The target is a YtkA-like domain-containing protein from Deinococcus, and the sequence used here may represent just one domain of it.

Target sequence: MKHLLLFTLLLGASALAHEIVRDGNVGALLHIEPDDDPVVGKVSATWFETRARGGRPITLTNCNCTVSVYAGSVQPHKKPVLTPKLKSEKNRLGVDLVFPAEGAYTLVLSGMPKNGATFNAFRLEWVVRAGGTGGHDH

The binder is a helical minibinder of 93 residues.

Starting sequence: VEELKRLIREIIRIKWENGGTPGQEKVVEFLAEATKEVVDEESAEWFRDLLRGPSSSQEFQVFFFEIDIEEIALDEEKERLFERLLREFLRRQ

Here is the predicted structure of the unmutated complex.
């Protein structure tokens, strides 16, 4: 049972923001301001610290990378609510997001190697909850 | 493989505890040389680069070391040798 649950989580599981997620030999960490608690209607600066084997950075120089944001979970035939353009900043992939309503969203980062990079094509997912005021109980 | 991962986490923790001192380099070079002996020179260089890289995340270094160990897929004899080398280093700390 534990091994079955583990396999299920690996085969399409979404992670909470700030968790390191993995697809093969690519791993990434999501950072989203403020404190991984974005506020509806406000700009949330967002970065993906994405790395391949040996911890080598994945950036727009070596990746055809895209990000899509879905309200709730990703499902067949569901369209993303946001498809912003990624930018490279230092060793990170960045984007500014504005969440349109309260609730859970799935951020999907996908990429393919370019310019001779050796990492495998990947698809990574995170679940992010956007709130109304940024205030949560303490 | 779980014991090897546990030992690696401890080695990397010690590397971070020695940040900014000569002890940091000793840990990095130990892990690289152990990897060279057990695996090969190329893997040792990848791990050296990983551990010397600027990073604010100890967990990231652990994560990628563990991924690379999984992909190397050491046989039982090499895995036991690696574990022995890591344990000996830890005993001397």

The site on the target consists mainly of beta strands and their adjoining loops. It combines aliphatic and small residues, including I20, V21, G27, A28 and L29, with the acidic E49 and the arginines R22, R51, R53 and R56.

All structures here are computer models, and the effects on binding are predicted from their interfaces rather than measured. Each variant is compared with the parent sequence, meaning the best design up to that point. The starting design cannot be placed on the target with confidence, so its contacts are unknown.

## Variant 1: I67Y

I67Y replaces a branched aliphatic residue in the binder's fourth helix with a larger aromatic one bearing a hydroxyl. The variant scores below the parent sequence, and isoleucine stays. Its placement is also uncertain, so no contact accounts for the drop.

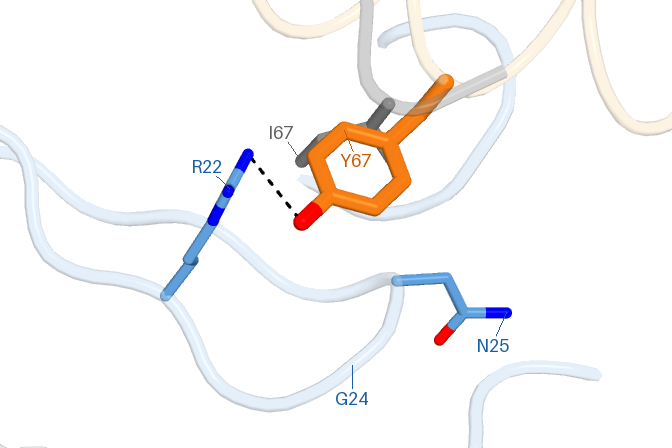
Close-up of I67Y, with the old side chain in gray, the new one in orange and target residues R22, G24 and N25 in blue. Only one of the repeated predictions is pictured each time, with dashes for its possible hydrogen bonds; only those that persist from model to model count as bonds in the text.

## Variant 2: F64T

One turn earlier in the same helix, F64T exchanges a phenyl ring for a small, polar side chain. Predicted affinity decreases. No reliable pose emerges, although lost hydrophobic surface and the modest helix propensity of beta-branched threonine are both plausible causes.

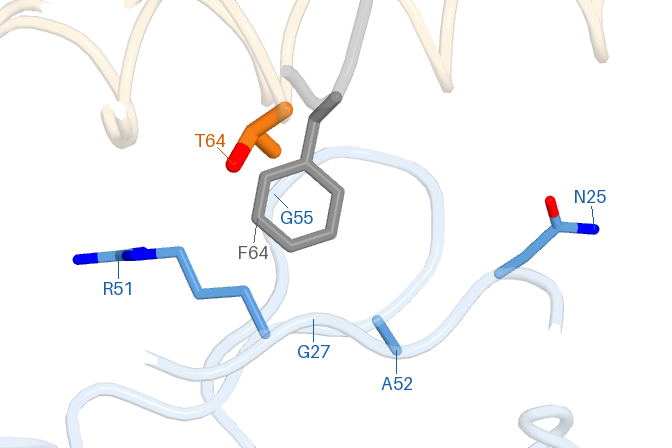
The F64T substitution with target residues N25, G27, R51, A52 and G55.

## Variant 3: F60K

F60K puts a flexible, positively charged lysine near the start of helix 4, replacing a phenylalanine whose partners are undefined. This variant comes out behind in the prediction. Its binding mode remains unresolved, so it is only a guess that the position prefers a nonpolar group.

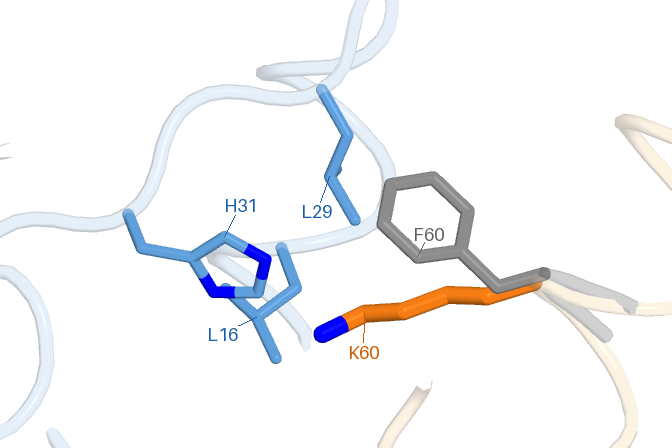
F60K with target residues L16, L29 and H31, the old binder superposed on the new pose.

## Variant 4: F60P

At the same binder position, F60P introduces proline, which restricts the backbone and has no amide hydrogen to donate. It ranks worse than the parent sequence. There is no dependable complex to inspect, and either removal of the aromatic ring or distortion of the helix could be responsible.

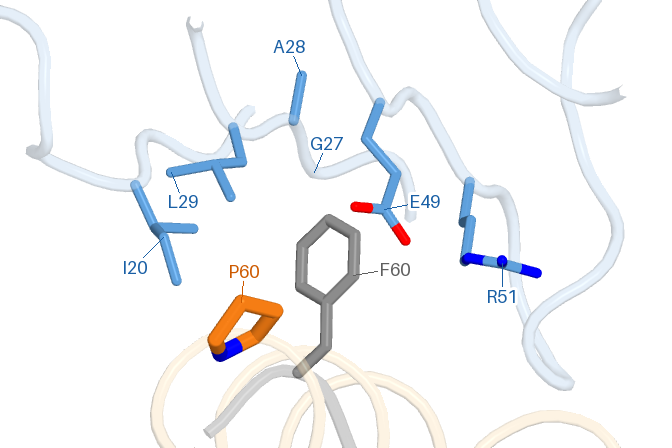
F60P shown with I20, G27, A28, L29, E49 and R51 of the target.

## Variant 5: F64Q

F64Q trades the binder's ring at position 64 for glutamine, which has a flexible stem and a polar tip. The prediction is essentially unchanged, and the parent sequence is kept. The pose is still uncertain, but the contrast with threonine suggests that reach or helix compatibility matters more here than aromaticity.

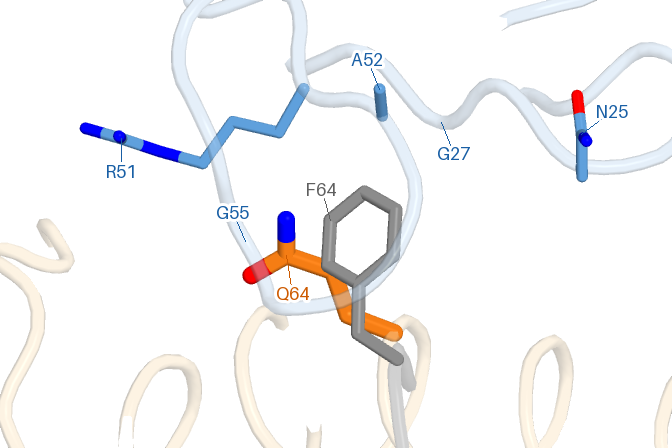
Close-up of F64Q and target residues N25, G27, R51, A52 and G55.

## Variant 6: E71H

Farther along helix 4, E71H replaces a negatively charged glutamate with a mostly neutral imidazole. By the model, this variant is less likely to bind. Losing an acid could be unfavorable against an arginine-rich site, though neither design is positioned well enough to identify a broken interaction.

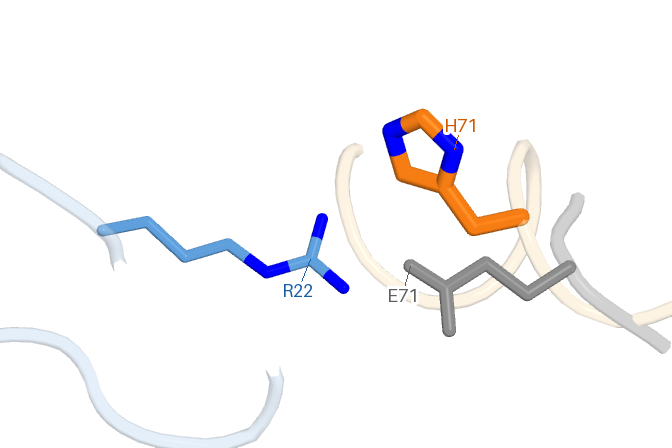
E71H with target residue R22, the old binder overlaid on the new pose.

## Variant 7: F63Y

F63Y adds a single hydroxyl to another phenylalanine of helix 4, again with no established partners. The result scores below the parent sequence. Added length or polarity might be the problem, but the complex is too uncertain to distinguish them.

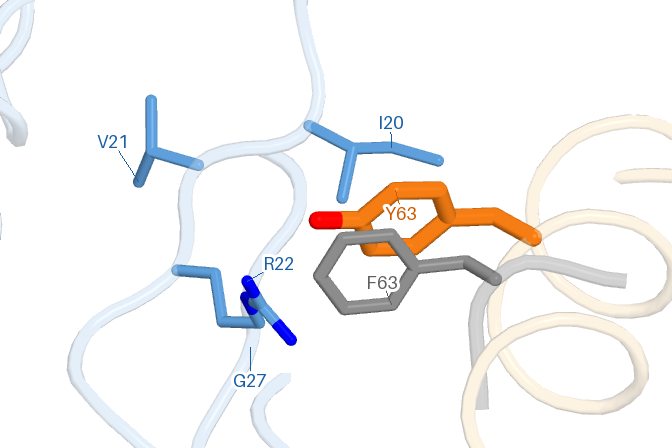
The F63Y substitution alongside target residues I20, V21, R22 and G27.

## Variant 8: F60D

F60D swaps the binder's hydrophobic ring at position 60 for a short carboxylate. Predicted affinity falls, and the pose stays ambiguous. Since both charges and proline all do worse than phenylalanine, the simplest inference is that the ring itself contributes something.

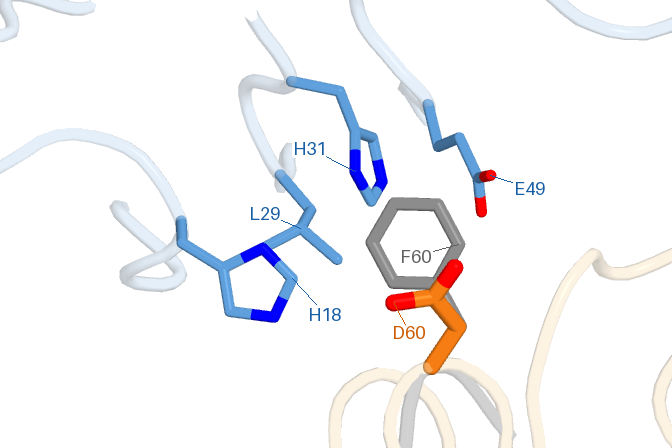
F60D with target residues H18, L29, H31 and E49, the old binder aligned to the new pose.

## Variant 9: F63W

With F63W, the phenyl ring at binder position 63 becomes a bulkier indole. The variant ranks worse. It offers no trustworthy contacts, but together with tyrosine it hints that this position has little use for a larger aromatic group.

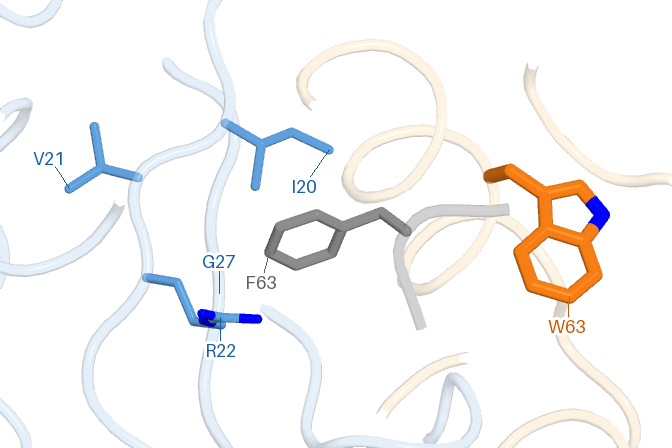
Close-up of F63W with the target's I20, V21, R22 and G27.

## Variant 10: D68W

D68W replaces a small acid in helix 4 with tryptophan, changing both size and charge. The two designs come out about level in the prediction, so aspartate is retained. As neither has a well-defined pose, the tie says little about what this position would tolerate in a settled interface.

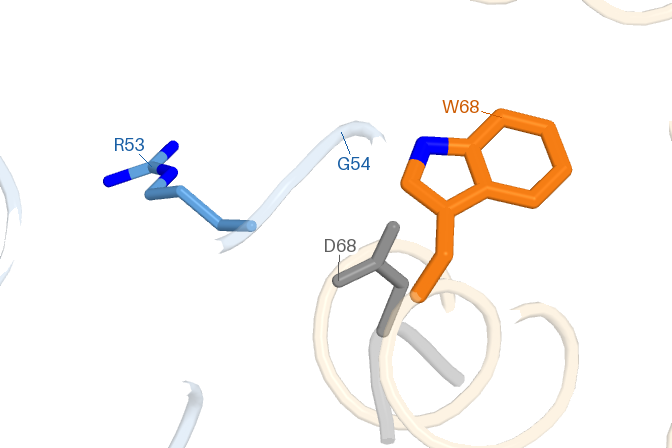
D68W shown with target residues R53 and G54.

## Variant 11: F64M

F64M substitutes flexible, nonpolar methionine for the binder's F64, whose contacts cannot be assigned. This variant scores above the parent sequence, and the substitution is carried forward.

The model now places the binder with confidence, with M64 resting against target G27 and R51. A glycine in a strand leaves backbone exposed, and arginine offers an aliphatic stem, so a pliable hydrophobic chain may fit here better than a rigid ring. That reading also suits glutamine, similar in shape but polar, which makes no appreciable difference, and short threonine, which falls behind.

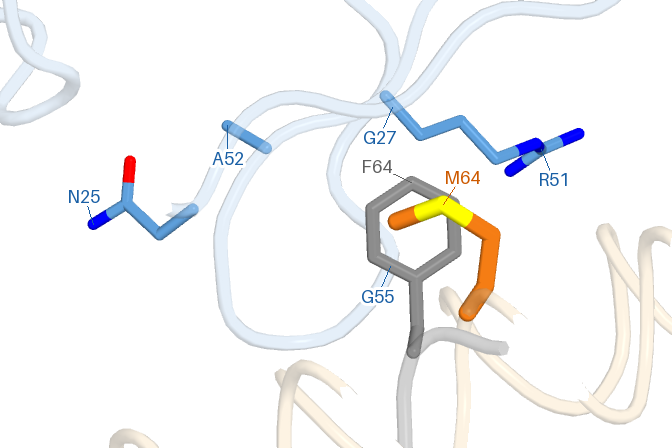
The F64M substitution with N25, G27, R51, A52 and G55 of the target.

## Variant 12: F63D

In the new parent sequence, binder F63 lies across the target strand carrying I20, V21 and R22. F63D puts a short acid in its place. The variant comes out far behind in the prediction and is set aside.

The binder also loses its well-defined placement. Although target R22 might seem a natural partner for aspartate, the patch probably needs nonpolar coverage, which a carboxylate cannot supply.

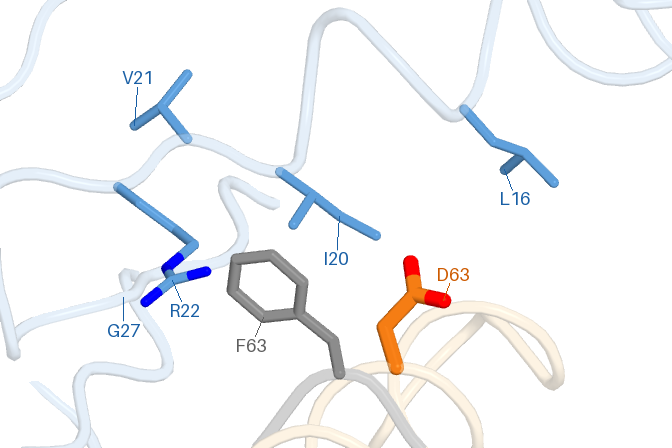
F63D with target residues L16, I20, V21, R22 and G27.

## Variant 13: G53N

Binder G53 sits in the loop between helices 3 and 4 and makes no consistent contact with the target. G53N gives it a short amide side chain. Predicted affinity increases greatly, and the substitution joins F64M in the parent sequence.

N53 forms a hydrogen bond to target E49. Elsewhere, binder S43 now meets target G54 and binder I67 meets target R53, while binder E59 and E71 lose their respective contacts with target I20 and N25. The new hydrogen bond probably anchors the loop, and replacing glycine may also limit its flexibility. Some of the benefit could come from the wider adjustment of the interface.

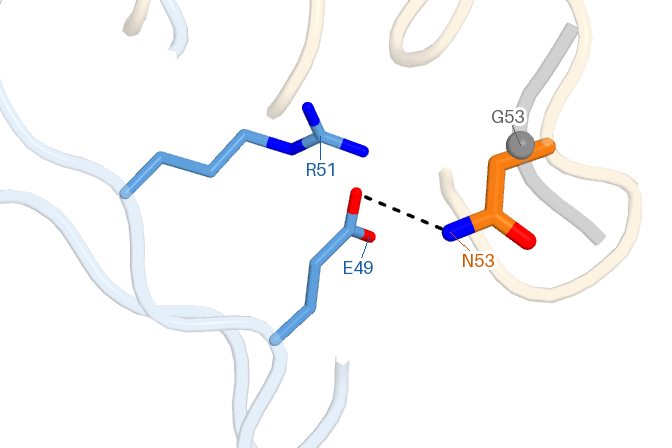
Close-up of G53N with target residues E49 and R51.

## Variant 14: D68Y

Binder D68 lies against target R53 and hydrogen-bonds to the backbone of target G54. D68Y replaces it with a large, neutral aromatic residue. By the model, the variant is much less likely to bind, so D68 remains.

Tyrosine touches target G54 but reproduces neither original interaction. Binder S43 and I67 lose their contacts with target G54 and R53, and binder S56 loses a hydrogen bond to target E49, although binder E71 gains one to target N25. A compact acceptor seems to suit this positively charged turn. The earlier tolerance of tryptophan may reflect a parent sequence that had no settled interface to disrupt.

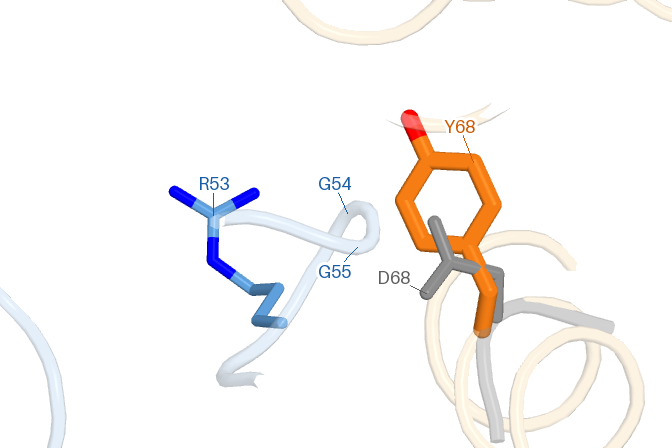
D68Y alongside the target's R53, G54 and G55.

## Variant 15: W46I

In helix 3, binder W46 covers target G55, R56 and P57. W46I keeps the position hydrophobic but makes it smaller and beta-branched. It ranks far worse than the parent sequence and is not kept.

Isoleucine still contacts target G55 and R56 but no longer reaches P57. The salt bridge from binder D49 to target R51 disappears, as does the packing of binder S43 and D68 against target G54 and R53, while binder F60 picks up target R51. The broad indole face, well suited to lying against proline and glycine, probably helps hold the surrounding interactions in register.

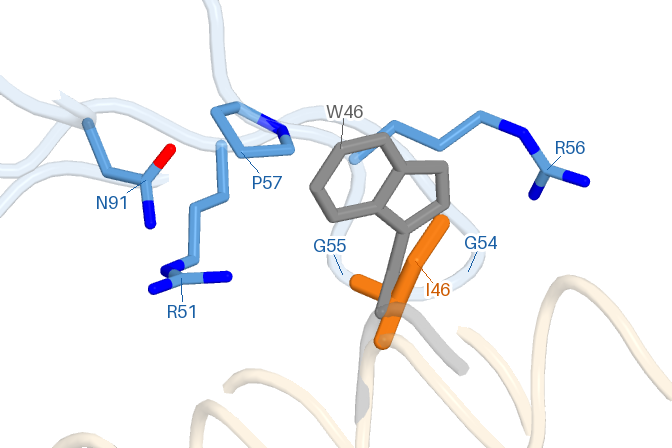
W46I with target residues R51, G54, G55, R56, P57 and N91.

## Variant 16: F60W

Binder F60 now occupies a patch formed by target I20, G27, A28, L29 and E49. F60W enlarges its ring system while preserving aromatic character. Predicted affinity decreases sharply, and phenylalanine stays.

The variant has no reliable pose, so a clash can only be inferred. Taken with the lysine, proline and aspartate variants, the result suggests a hydrophobic recess that accommodates a phenyl ring but has too little room for an indole.

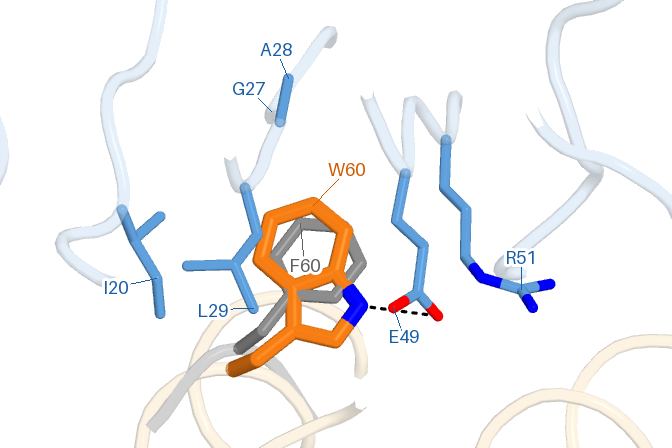
The F60W substitution with target residues I20, G27, A28, L29, E49 and R51.

## Variant 17: F63M

F63M replaces the binder ring that contacts target I20, V21 and R22 with an unbranched thioether. The variant comes out ahead in the prediction, and the substitution is kept.

Methionine touches the same target residues. Binder D40 gains a salt bridge to target R56 and binder F60 gains contact with target R51, while the hydrogen bond from binder S56 to target E49 is lost. The local contacts alone do not explain the gain. A slimmer nonpolar chain may let the binder settle more comfortably, consistent with the poorer results for the larger tyrosine and tryptophan and for charged aspartate.

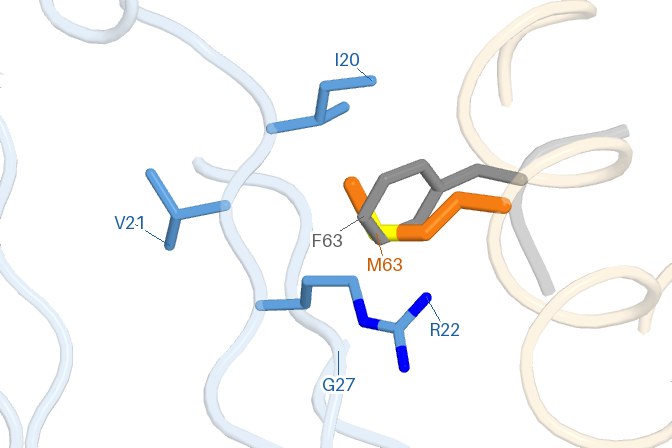
Close-up of F63M with I20, V21, R22 and G27 of the target.

## The final design and what the target wants

The best design is variant 17, which carries G53N, F63M and F64M. It ranks far better than the starting design, and its interface is predicted with confidence.

Final sequence: VEELKRLIREIIRIKWENGGTPGQEKVVEFLAEATKEVVDEESAEWFRDLLRNPSSSQEFQVMMFEIDIEEIALDEEKERLFERLLREFLRRQ

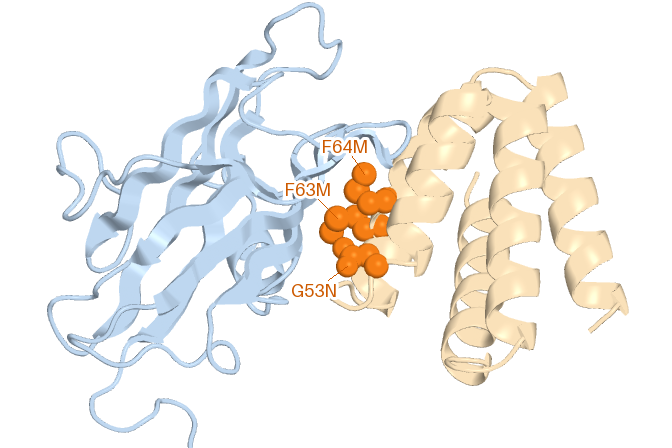
The whole final complex, with the target in pale blue, the binder in pale orange and side chains that differ from the start as orange spheres.

The predictions favor a hydrophobic helix face of carefully matched size against the target's strands. On the binder, that means phenylalanine at 60 over the patch around target G27 and L29, with flexible methionines at 63, along target I20 to R22, and at 64, against target G27 and R51. Binder I67 extends this face toward target R22, N25 and R53. From helix 3, the broad ring of W46 covers target G55 to P57, with binder F47 and L50 packing nearby.

Around this core, the model prefers short polar side chains with specific partners: binder N53 for target E49, and binder D68 for the backbone of target G54. Binder acids also pair with the target's arginines, D40 and E42 with R56, D49 with R51, E70 with R22 and E71 with R53. Of those salt-bridging positions only 71 is varied, and in a design without a clear pose, so their individual contributions remain uncertain.

The predictions argue against charge or larger rings at binder positions 60 and 63, proline at 60, threonine at 64, tyrosine at 67 or 68, histidine at 71, and shrinking W46 to isoleucine. Overall, they favor nonpolar side chains that fit the strand surface without crowding it, bordered by compact hydrogen-bonding groups and acids that face the arginines.